# Nanobody variants against a PaREP1 family protein

The target was a PaREP1 family protein from Vulcanisaeta.

Target sequence: MSSEEIINKARELVIKLRTAEELVRSGKLDDGIKLFREATKEAKEAKLFDNYIAIIRRVRRLINETRARQARSAAKQETKAGEGKA

Starting nanobody, numbered sequentially along its chain: QVQLQESGGGLVQAGGSLRLSCTTSGRIFLIAALSWFRQAPGEEREFVGAISRFVKNEDYADSVKGRFTISRDNAKNTFYLQMNSLKTEDTAVYYCAAGRRALRRGPEDYPYWGQGTQVTVSS

Modelled complex:
């Protein structure tokens, strides 16, 4: 892979990771996770994973935090439904 | 850096269908989303719909939802707007635009634009 091809691949990986981050923040969690997994797989195959470990960790943290928020909201709604009048 | 070329516009009767194409070239690795906008005479540019380049994720204006579908062919670097059940109010110049961010509805979020293709829907 030429130097230009490596640079272009790296730029595309950053855009994919940033897009995944934006999808998660906009409430499209499943789409964001799918793109994140694809981008990290491609980063490993291109031997660029370590070059972008900081952004990869940031996006993974956002995904985990979003899952946790959704789980808390689902549990709260389930508790209210279970407290219905008999 | 990114060039966009629309095609497929023309004259169609109300109730008819038309398929627009947007071919992308240049530094296409910069594109995260493709959108379609339209502009009728005397009106502001209106969002029609957008699709992600990376995932199956689509967004449509309420006025076209259910009638218009955006699709992509990554092998050909081409995106399509399938327009069904066309109405006279769909008459406009249709633009494809490309952006570096996730799906957005504002024209200011799209740095790359085609020159437009005329769609005229007659009654």
């Amino acid at each position: 892979m030429s130097s230009e091809e490596i640079i272009n691949k790296a730029r595309e990986l950053v855009i994919k990771l940033r897009t995944a981050e934006e999808l998660v923040r906009s409430g499209k969690l499943d789409d964001g996770i799918k793109l994140f997994r694809e981008a990290t797989k491609e980063a490993k195959e291109a031997k660029l994973f370590d070059n972008y470990i900081a952004i990869i960790r940031r996006v993974r943290r956002l995904i985990n935090e979003t899952r946790a928020r959704q789980a808390r909201s689902a549990a709260k709604q389930e508790t209210k439904a279970g407290e219905g009048k008999a | 850096q990114v060039q966009l070329q629309e095609s497929g516009g023309g004259l169609v009767q109300a109730g008819g269908s038309l398929r627009l194409s947007c071919t992308t070239s240049g530094r296409i690795f910069l594109i995260a989303a493709l959108s379609w906008f339209r502009q009728a005479p005397g009106e502001e540019r209106e969002f029609v719909g957008a699709i992600s380049r990376f995932v199956k994720n689509e967004d449509y204006a309420d006025s076209v939802k259910g009638r218009f579908t955006i699709s992509r062919d990554n092998a050909k670097n081409t995106f399509y707007l399938q327009m069904n059940s066309l109405k006279t109010e769909d008459t406009a110049v249709y633009y494809c635009a490309a952006g570096r961010r996730a799906l957005r509805r504002g024209p200011e979020d799209y740095p790359y634009w085609g020159q437009g293709t005329q769609v005229t829907v007659s009654s």

All structures and outcomes here were computed predictions, and none was confirmed by experiment.

## The phenylalanines and their neighbors

Step 1 made two replacements in the binder's CDR2 loop, Phe54Ile and Lys56Arg. Phe54 had rested against target Ile15, Lys16, Thr19 and Leu35, while Lys56 only grazed target Asp31. Predicted binding was far weaker than that of the starting design. The variant could not be placed reliably, so its contacts were unknown. Isoleucine may have covered too little of the helical surface spanned by the ring, although the arginine could also have contributed.

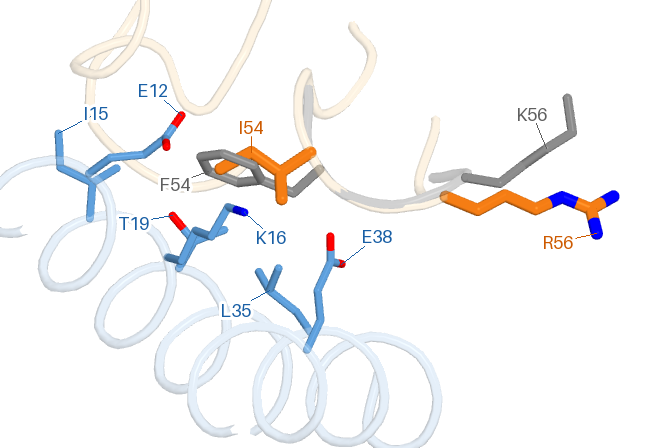
Phe54Ile and Lys56Arg overlaid on the earlier design's pose, with old side chains in gray, new ones in orange and target residues, including Ile15, Lys16, Thr19 and Leu35, in blue. In every panel, a dashed line is a polar contact in that particular model; only those that persist from model to model count as bonds in the text.

Step 2 paired Phe29Leu in CDR1 with Arg100Asn in CDR3. Phe29 had lain across target Asn8, Arg11 and Glu12, and Arg100 had brushed target Ile15. The resulting interface was predicted to bind worse than the starting one. No dependable arrangement emerged. Leucine lacks a flat aromatic face, which can suit a neighboring arginine, but the effects of the two replacements could not be separated.

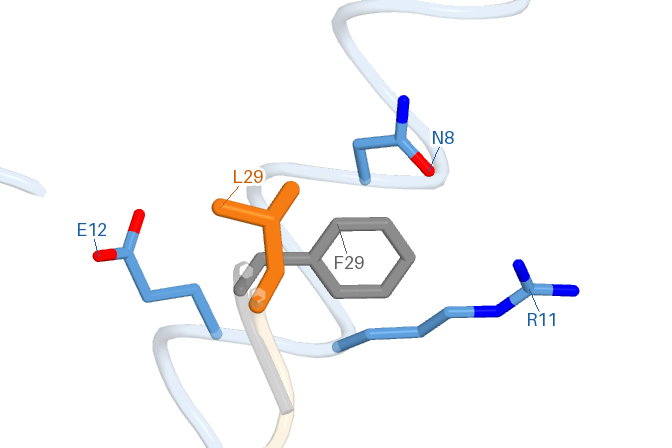
Phe29Leu beside target Asn8, Arg11 and Glu12.

Step 3 combined Ala32Ser in CDR1 with Lys56Leu in CDR2. Both original residues made only marginal contact, Ala32 with target Ile15 and Thr19, and Lys56 with target Asp31. Set against the starting design, the variant came out behind in computed affinity. Its position on the target was uncertain, and such light original contacts did not explain the loss.

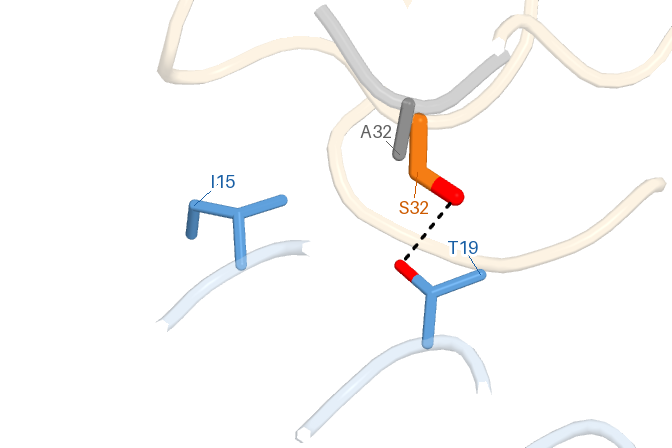
Ala32Ser beside target Ile15 and Thr19.

Step 4 introduced Phe54Gly in CDR2 and Arg101Lys in CDR3. Phe54 had covered the patch around target Ile15 and Leu35, while Arg101 lay against target Glu22 in a salt bridge. Predicted affinity decreased sharply, and no trustworthy complex was obtained. Because lysine kept the positive charge whereas glycine removed a whole side chain, the missing ring seemed the likelier cause.

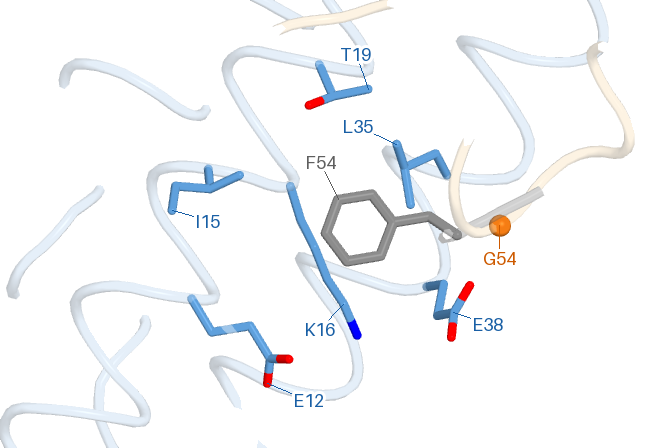
Phe54Gly overlaid on the earlier design's pose, near target Ile15, Lys16, Thr19 and Leu35.

Step 5 enlarged two binder side chains through Leu30Trp in CDR1 and Val55Tyr in CDR2. Leu30 had just reached target Ile15, and Val55 had sat against target Leu35. Modelled binding was weaker than that of the starting sequence, which remained the best design so far. The new contacts could not be established, but one or both rings may have been too bulky for sites that had held smaller aliphatic groups.

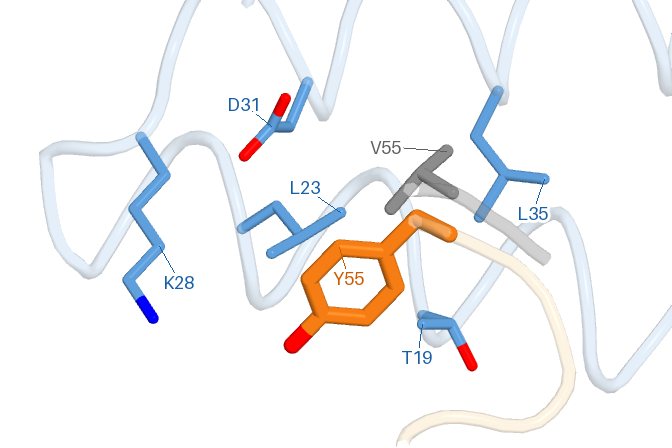
Val55Tyr among target Thr19, Leu23, Lys28, Asp31 and Leu35.

## Around target Glu22 and Lys28

Step 6 made Asn57Ser in CDR2 and Ala102Leu in CDR3. Asn57 had leaned on Lys28, in a target loop, and hydrogen bonded to it. Ala102 had contacted target Glu22 and bonded to it through the backbone. The interface was predicted to bind about as well as before, and neither replacement was kept. Leu102 preserved the Glu22 interactions and also reached target Thr19 and Leu23, whereas Ser57 only skimmed target Leu23 and Lys28. Added packing may have offset the lost hydrogen bond.

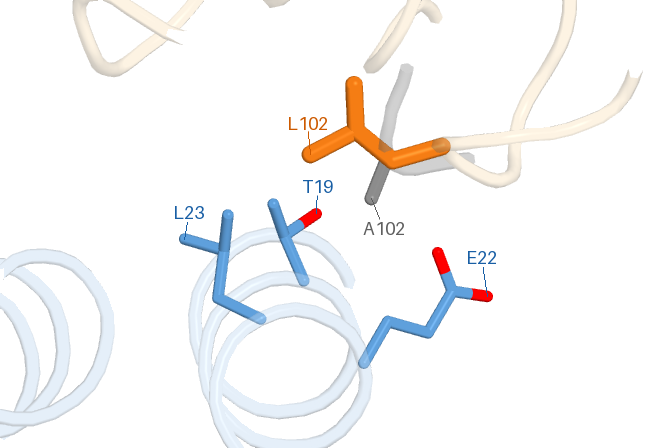
Ala102Leu beside target Thr19, Glu22 and Leu23.

Step 7 changed adjacent CDR2 residues with Asn57Gln and Glu58Thr. Asn57 had its hydrogen bond to target Lys28, while Glu58 had no persistent partner on the target. The variant's predicted affinity came out ahead, making it the best design so far, and both replacements were carried forward. The local contacts did not explain the gain: Gln57 merely brushed target Leu23 and Lys28, and Thr58 made no steady contact. A change in loop shape or charge was possible, but neither replacement could be credited alone.

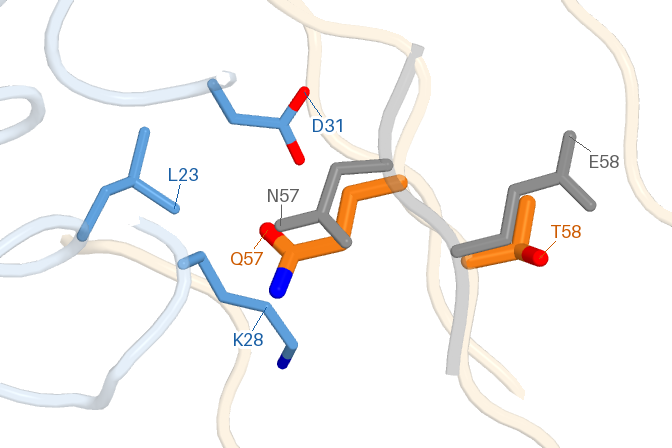
Asn57Gln and Glu58Thr with target Leu23, Lys28 and Asp31.

Step 8 applied Leu30Gly in CDR1 and Arg104Leu in CDR3 to this new design. Leu30 now sat firmly against target Ile15, and Arg104 formed a salt bridge with target Glu22. Expected affinity fell steeply, and the variant found no well-defined position. It had given up both a hydrophobic contact and a charge pair, either of which might have mattered.

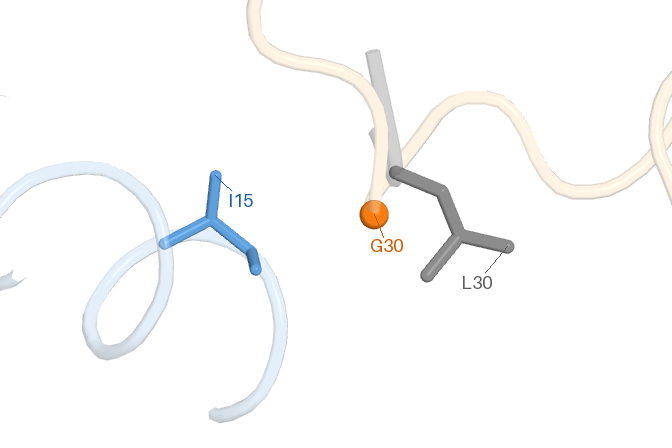
Leu30Gly beside target Ile15.

## The hydrophobic patch and its borders

Step 9 combined Val55Lys in CDR2 with Arg100Trp in CDR3. In the best design so far, Val55 nestled among target Leu23, Asp31 and Leu35, while Arg100 lightly touched target Ile15. Predicted binding was far weaker, with no reliable geometry to inspect. A long, charged lysine probably suited the two leucines poorly despite the nearby aspartate, though the bulky tryptophan may have shared responsibility.

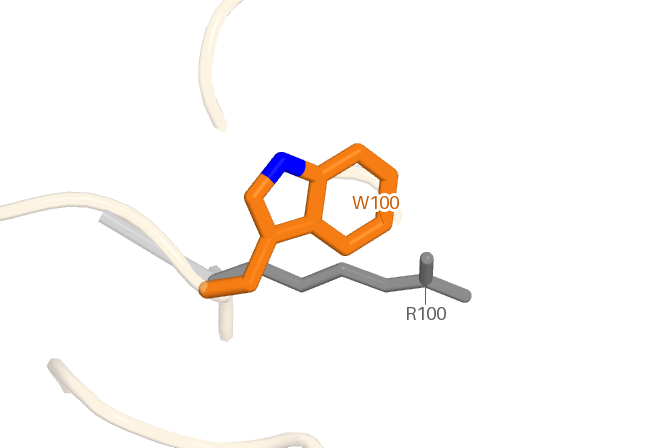
Arg100Trp overlaid on the earlier design's pose, with no target residue close enough to be drawn.

Step 10 made the single CDR2 replacement Lys56Gly, removing a side chain that scarcely met target Asp31. The interface was computed to bind worse, and its arrangement was unresolved. So faint a contact did not readily account for the result. Glycine may have loosened the loop that presented binder Phe54 and Val55, although the arginine and leucine variants had also lost ground, each alongside another replacement.

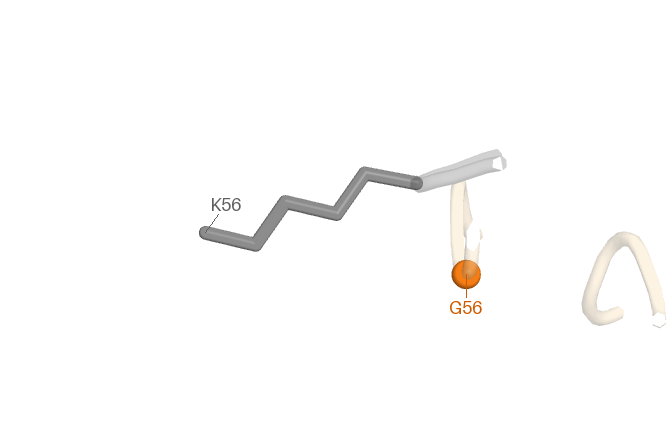
Lys56Gly, with no target residue near enough to be shown.

Step 11 brought together Phe29Tyr in CDR1 and Val55Leu in CDR2. Phe29 had covered target Asn8, Arg11 and Glu12, and Val55 had met target Leu23, Asp31 and Leu35. Against the best design so far, predicted affinity came out behind. No new contacts could be assigned with confidence. Each replacement added very little bulk, which suggested that at least one site was sensitive to exact shape or polarity.

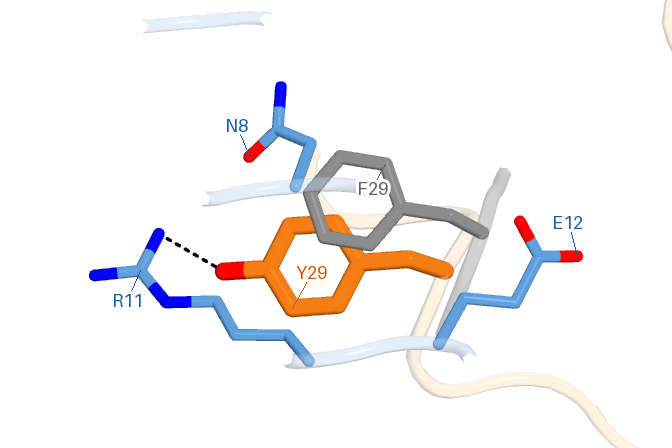
Phe29Tyr beside target Asn8, Arg11 and Glu12.

Step 12 made Phe54Tyr and Val55Gly in CDR2. The original residues shared target Leu35, with Phe54 extending to Ile15, Lys16 and Thr19, and Val55 to Leu23 and Asp31. The variant's modelled affinity decreased greatly, and its placement was uncertain. Adding a hydroxyl to the ring while removing the neighboring side chain plausibly disrupted a continuous nonpolar surface.

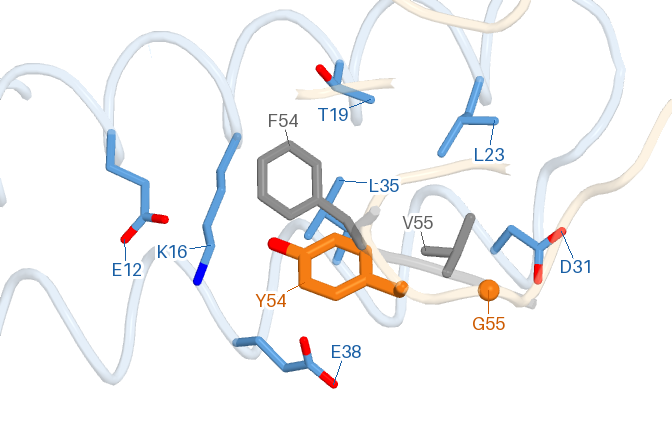
Phe54Tyr and Val55Gly overlaid on the earlier design's pose, near target Lys16, Thr19, Leu23, Asp31 and Leu35.

Step 13 exchanged two binder arginines through Arg27Thr in CDR1 and Arg53Tyr in CDR2. Arg27 had stood near the like charge of target Arg11, whereas Arg53 formed a salt bridge with target Glu12. Binding was predicted to be far weaker than that of the best design so far. No convincing complex formed in the model. Losing the salt bridge probably outweighed any relief of repulsion, though neither change was tested alone.

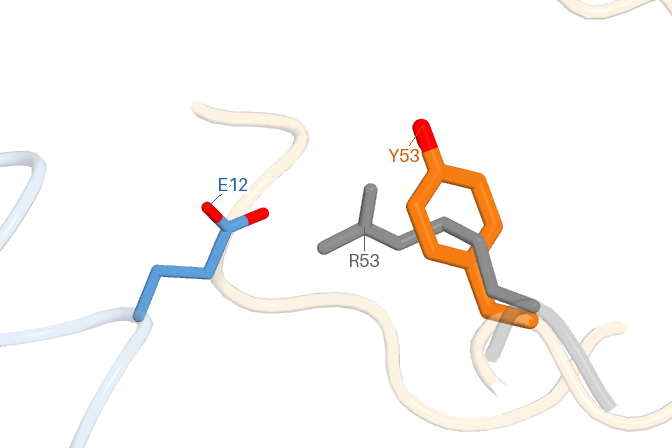
Arg53Tyr overlaid on the earlier design's pose, beside target Glu12.

Step 14 tested Phe54Tyr by itself, at the CDR2 ring that lay on target Ile15, Lys16, Thr19 and Leu35. The interface was predicted to bind worse, again without a dependable structure. Even one added hydroxyl was unfavorable, perhaps because it was costly to bury. The drop was smaller than in step 12, implying that removing binder Val55 had done additional harm there.

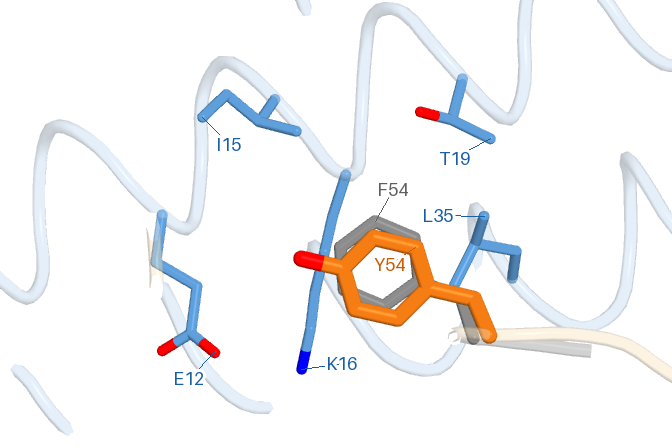
Phe54Tyr among target Glu12, Ile15, Lys16, Thr19 and Leu35.

Step 15 paired Leu30Ile in CDR1 with Phe54Val in CDR2. Both original side chains had pressed against target Ile15, with Phe54 also covering Lys16, Thr19 and Leu35. Computed affinity came out far behind that of the best design so far, and the binding geometry was unclear. Every variant with a smaller residue at position 54 had now fared very poorly, consistent with a need for the broad phenyl ring.

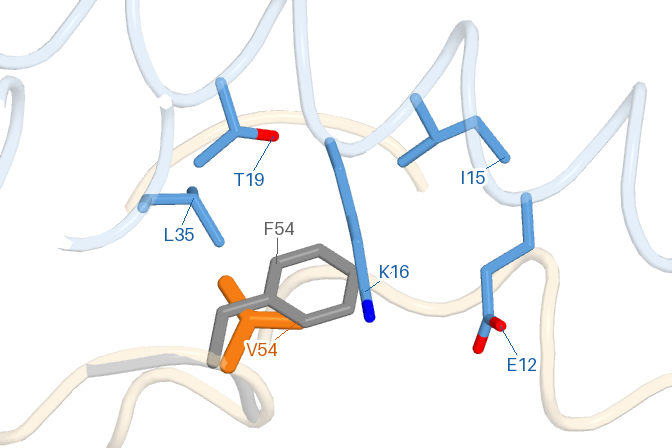
Phe54Val overlaid on the earlier design's pose, near target Ile15, Lys16, Thr19 and Leu35.

Step 16 isolated Leu30Ile, changing the branching of the CDR1 side chain that rested on target Ile15. Predicted affinity decreased, though less than in step 15. This variant could be placed, and Ile30 only grazed Ile15. Leucine, which branches farther from the backbone, apparently fitted this contact better than its isomer did.

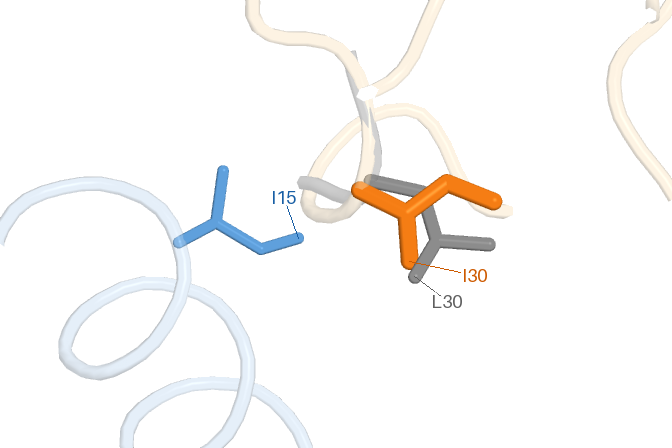
Leu30Ile beside target Ile15.

## Around target Arg11, Thr19 and Asp31

Step 17 made two CDR1 replacements, Arg27Tyr and Ala32Ser. Arg27 had been close to the positive charge of target Arg11, and Ala32 had lightly touched target Ile15 and Thr19. Predicted binding was stronger than that of the best design so far, and both replacements were carried forward. Tyr27 had no lasting target contact, while Ser32 hydrogen bonded to Thr19. Reduced repulsion, the new bond or both could have helped. Ala32Ser had also appeared in step 3, so the loss there may have reflected Lys56Leu or the different background.

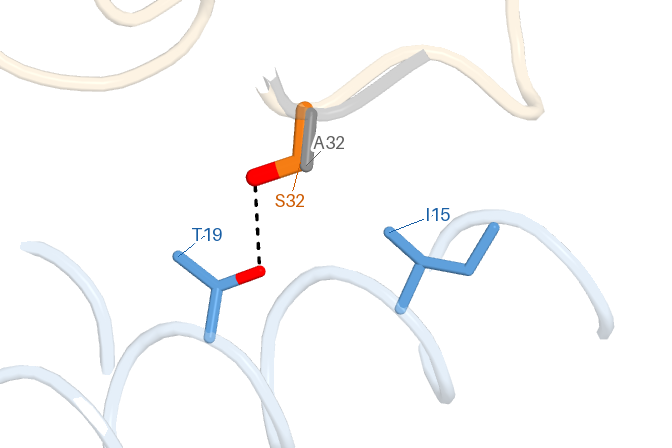
Ala32Ser with target Ile15 and Thr19.

Step 18 returned to CDR2 with Gln57Ser alone. Gln57 had made only glancing contact with target Leu23 and Lys28. The interface was predicted to bind better, and the replacement was kept. Ser57 settled against Lys28 and hydrogen bonded to target Asp31 through both backbone and side chain. Binder Ala102 gained contact with target Leu23 as Val55 lost it, and binder Leu103 met target Lys28. The shorter side chain may have let the loops seat more closely. Serine had not made these bonds in step 6, so its benefit seemed to depend on the surrounding residues.

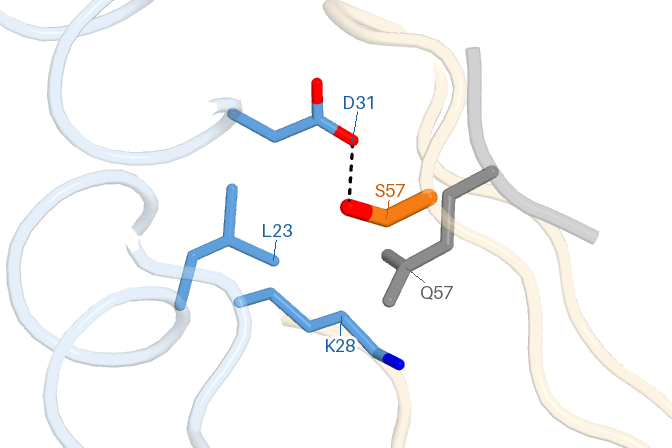
Gln57Ser beside target Leu23, Lys28 and Asp31.

Step 19 combined Ser32Arg in CDR1 with Arg100Phe in CDR3. Ser32 had hydrogen bonded to target Thr19, and Arg100 now lay near the similarly charged target Arg11. Expected affinity came out far behind that of the best design so far, and no reliable contacts could be read. Arginine may have crowded a site suited to serine and broken its bond, although a cost from replacing Arg100 could not be excluded.

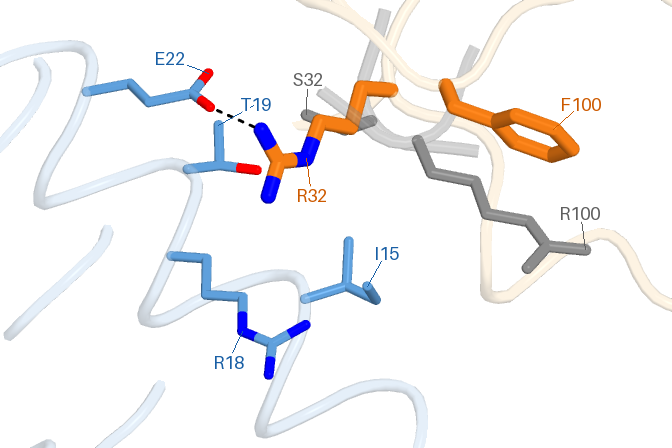
Ser32Arg and Arg100Phe with target Ile15, Arg18, Thr19 and Glu22.

## The interface as a whole

The best design overall came from step 18 and was predicted to bind far better than the start. Its net replacements were Arg27Tyr, Ala32Ser, Asn57Ser and Glu58Thr, and its interface was modelled with confidence.

Final sequence: QVQLQESGGGLVQAGGSLRLSCTTSGYIFLISALSWFRQAPGEEREFVGAISRFVKSTDYADSVKGRFTISRDNAKNTFYLQMNSLKTEDTAVYYCAAGRRALRRGPEDYPYWGQGTQVTVSS

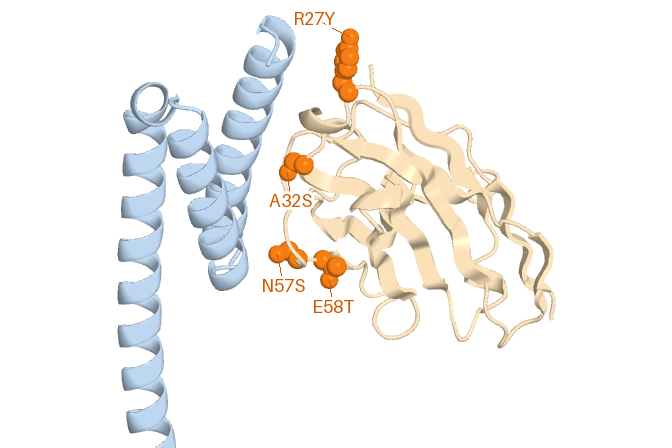
The whole final complex, with the target in pale blue, the binder in pale orange and side chains that differ from the start as orange spheres.

The predictions favored a closely fitted nonpolar center on the binder: Phe54 across target Ile15, Lys16, Thr19 and Leu35, a compact Val55 against target Asp31 and Leu35, and leucine at position 30. Binder Phe29 extended the interface over target Asn8, Arg11 and Glu12. Single replacements supported the preferences at positions 30 and 54, whereas those at 29 and 55 rested on paired changes.

Around this center, the favored design met the target's acidic residues with positive side chains, pairing Arg53 with target Glu12, and Arg101 and Arg104 with target Glu22. Small hydroxyl side chains at binder positions 32 and 57 bonded to target Thr19 and Asp31, respectively. Binder Ala102 lay against target Thr19, Glu22 and Leu23, while binder Leu103 and a backbone hydrogen bond from Thr58 engaged target Lys28.

The predictions argued against shrinking Phe54 or adding a hydroxyl to it, and against glycine at position 56. On the less certain evidence of paired replacements, they also disfavored glycine, charge or extra bulk at position 55, a large residue at 32, and loss of the salt bridges. Every variant that replaced binder Lys56 or Arg100 ranked lower, so sparse contact with the target was no assurance that a position could be changed freely.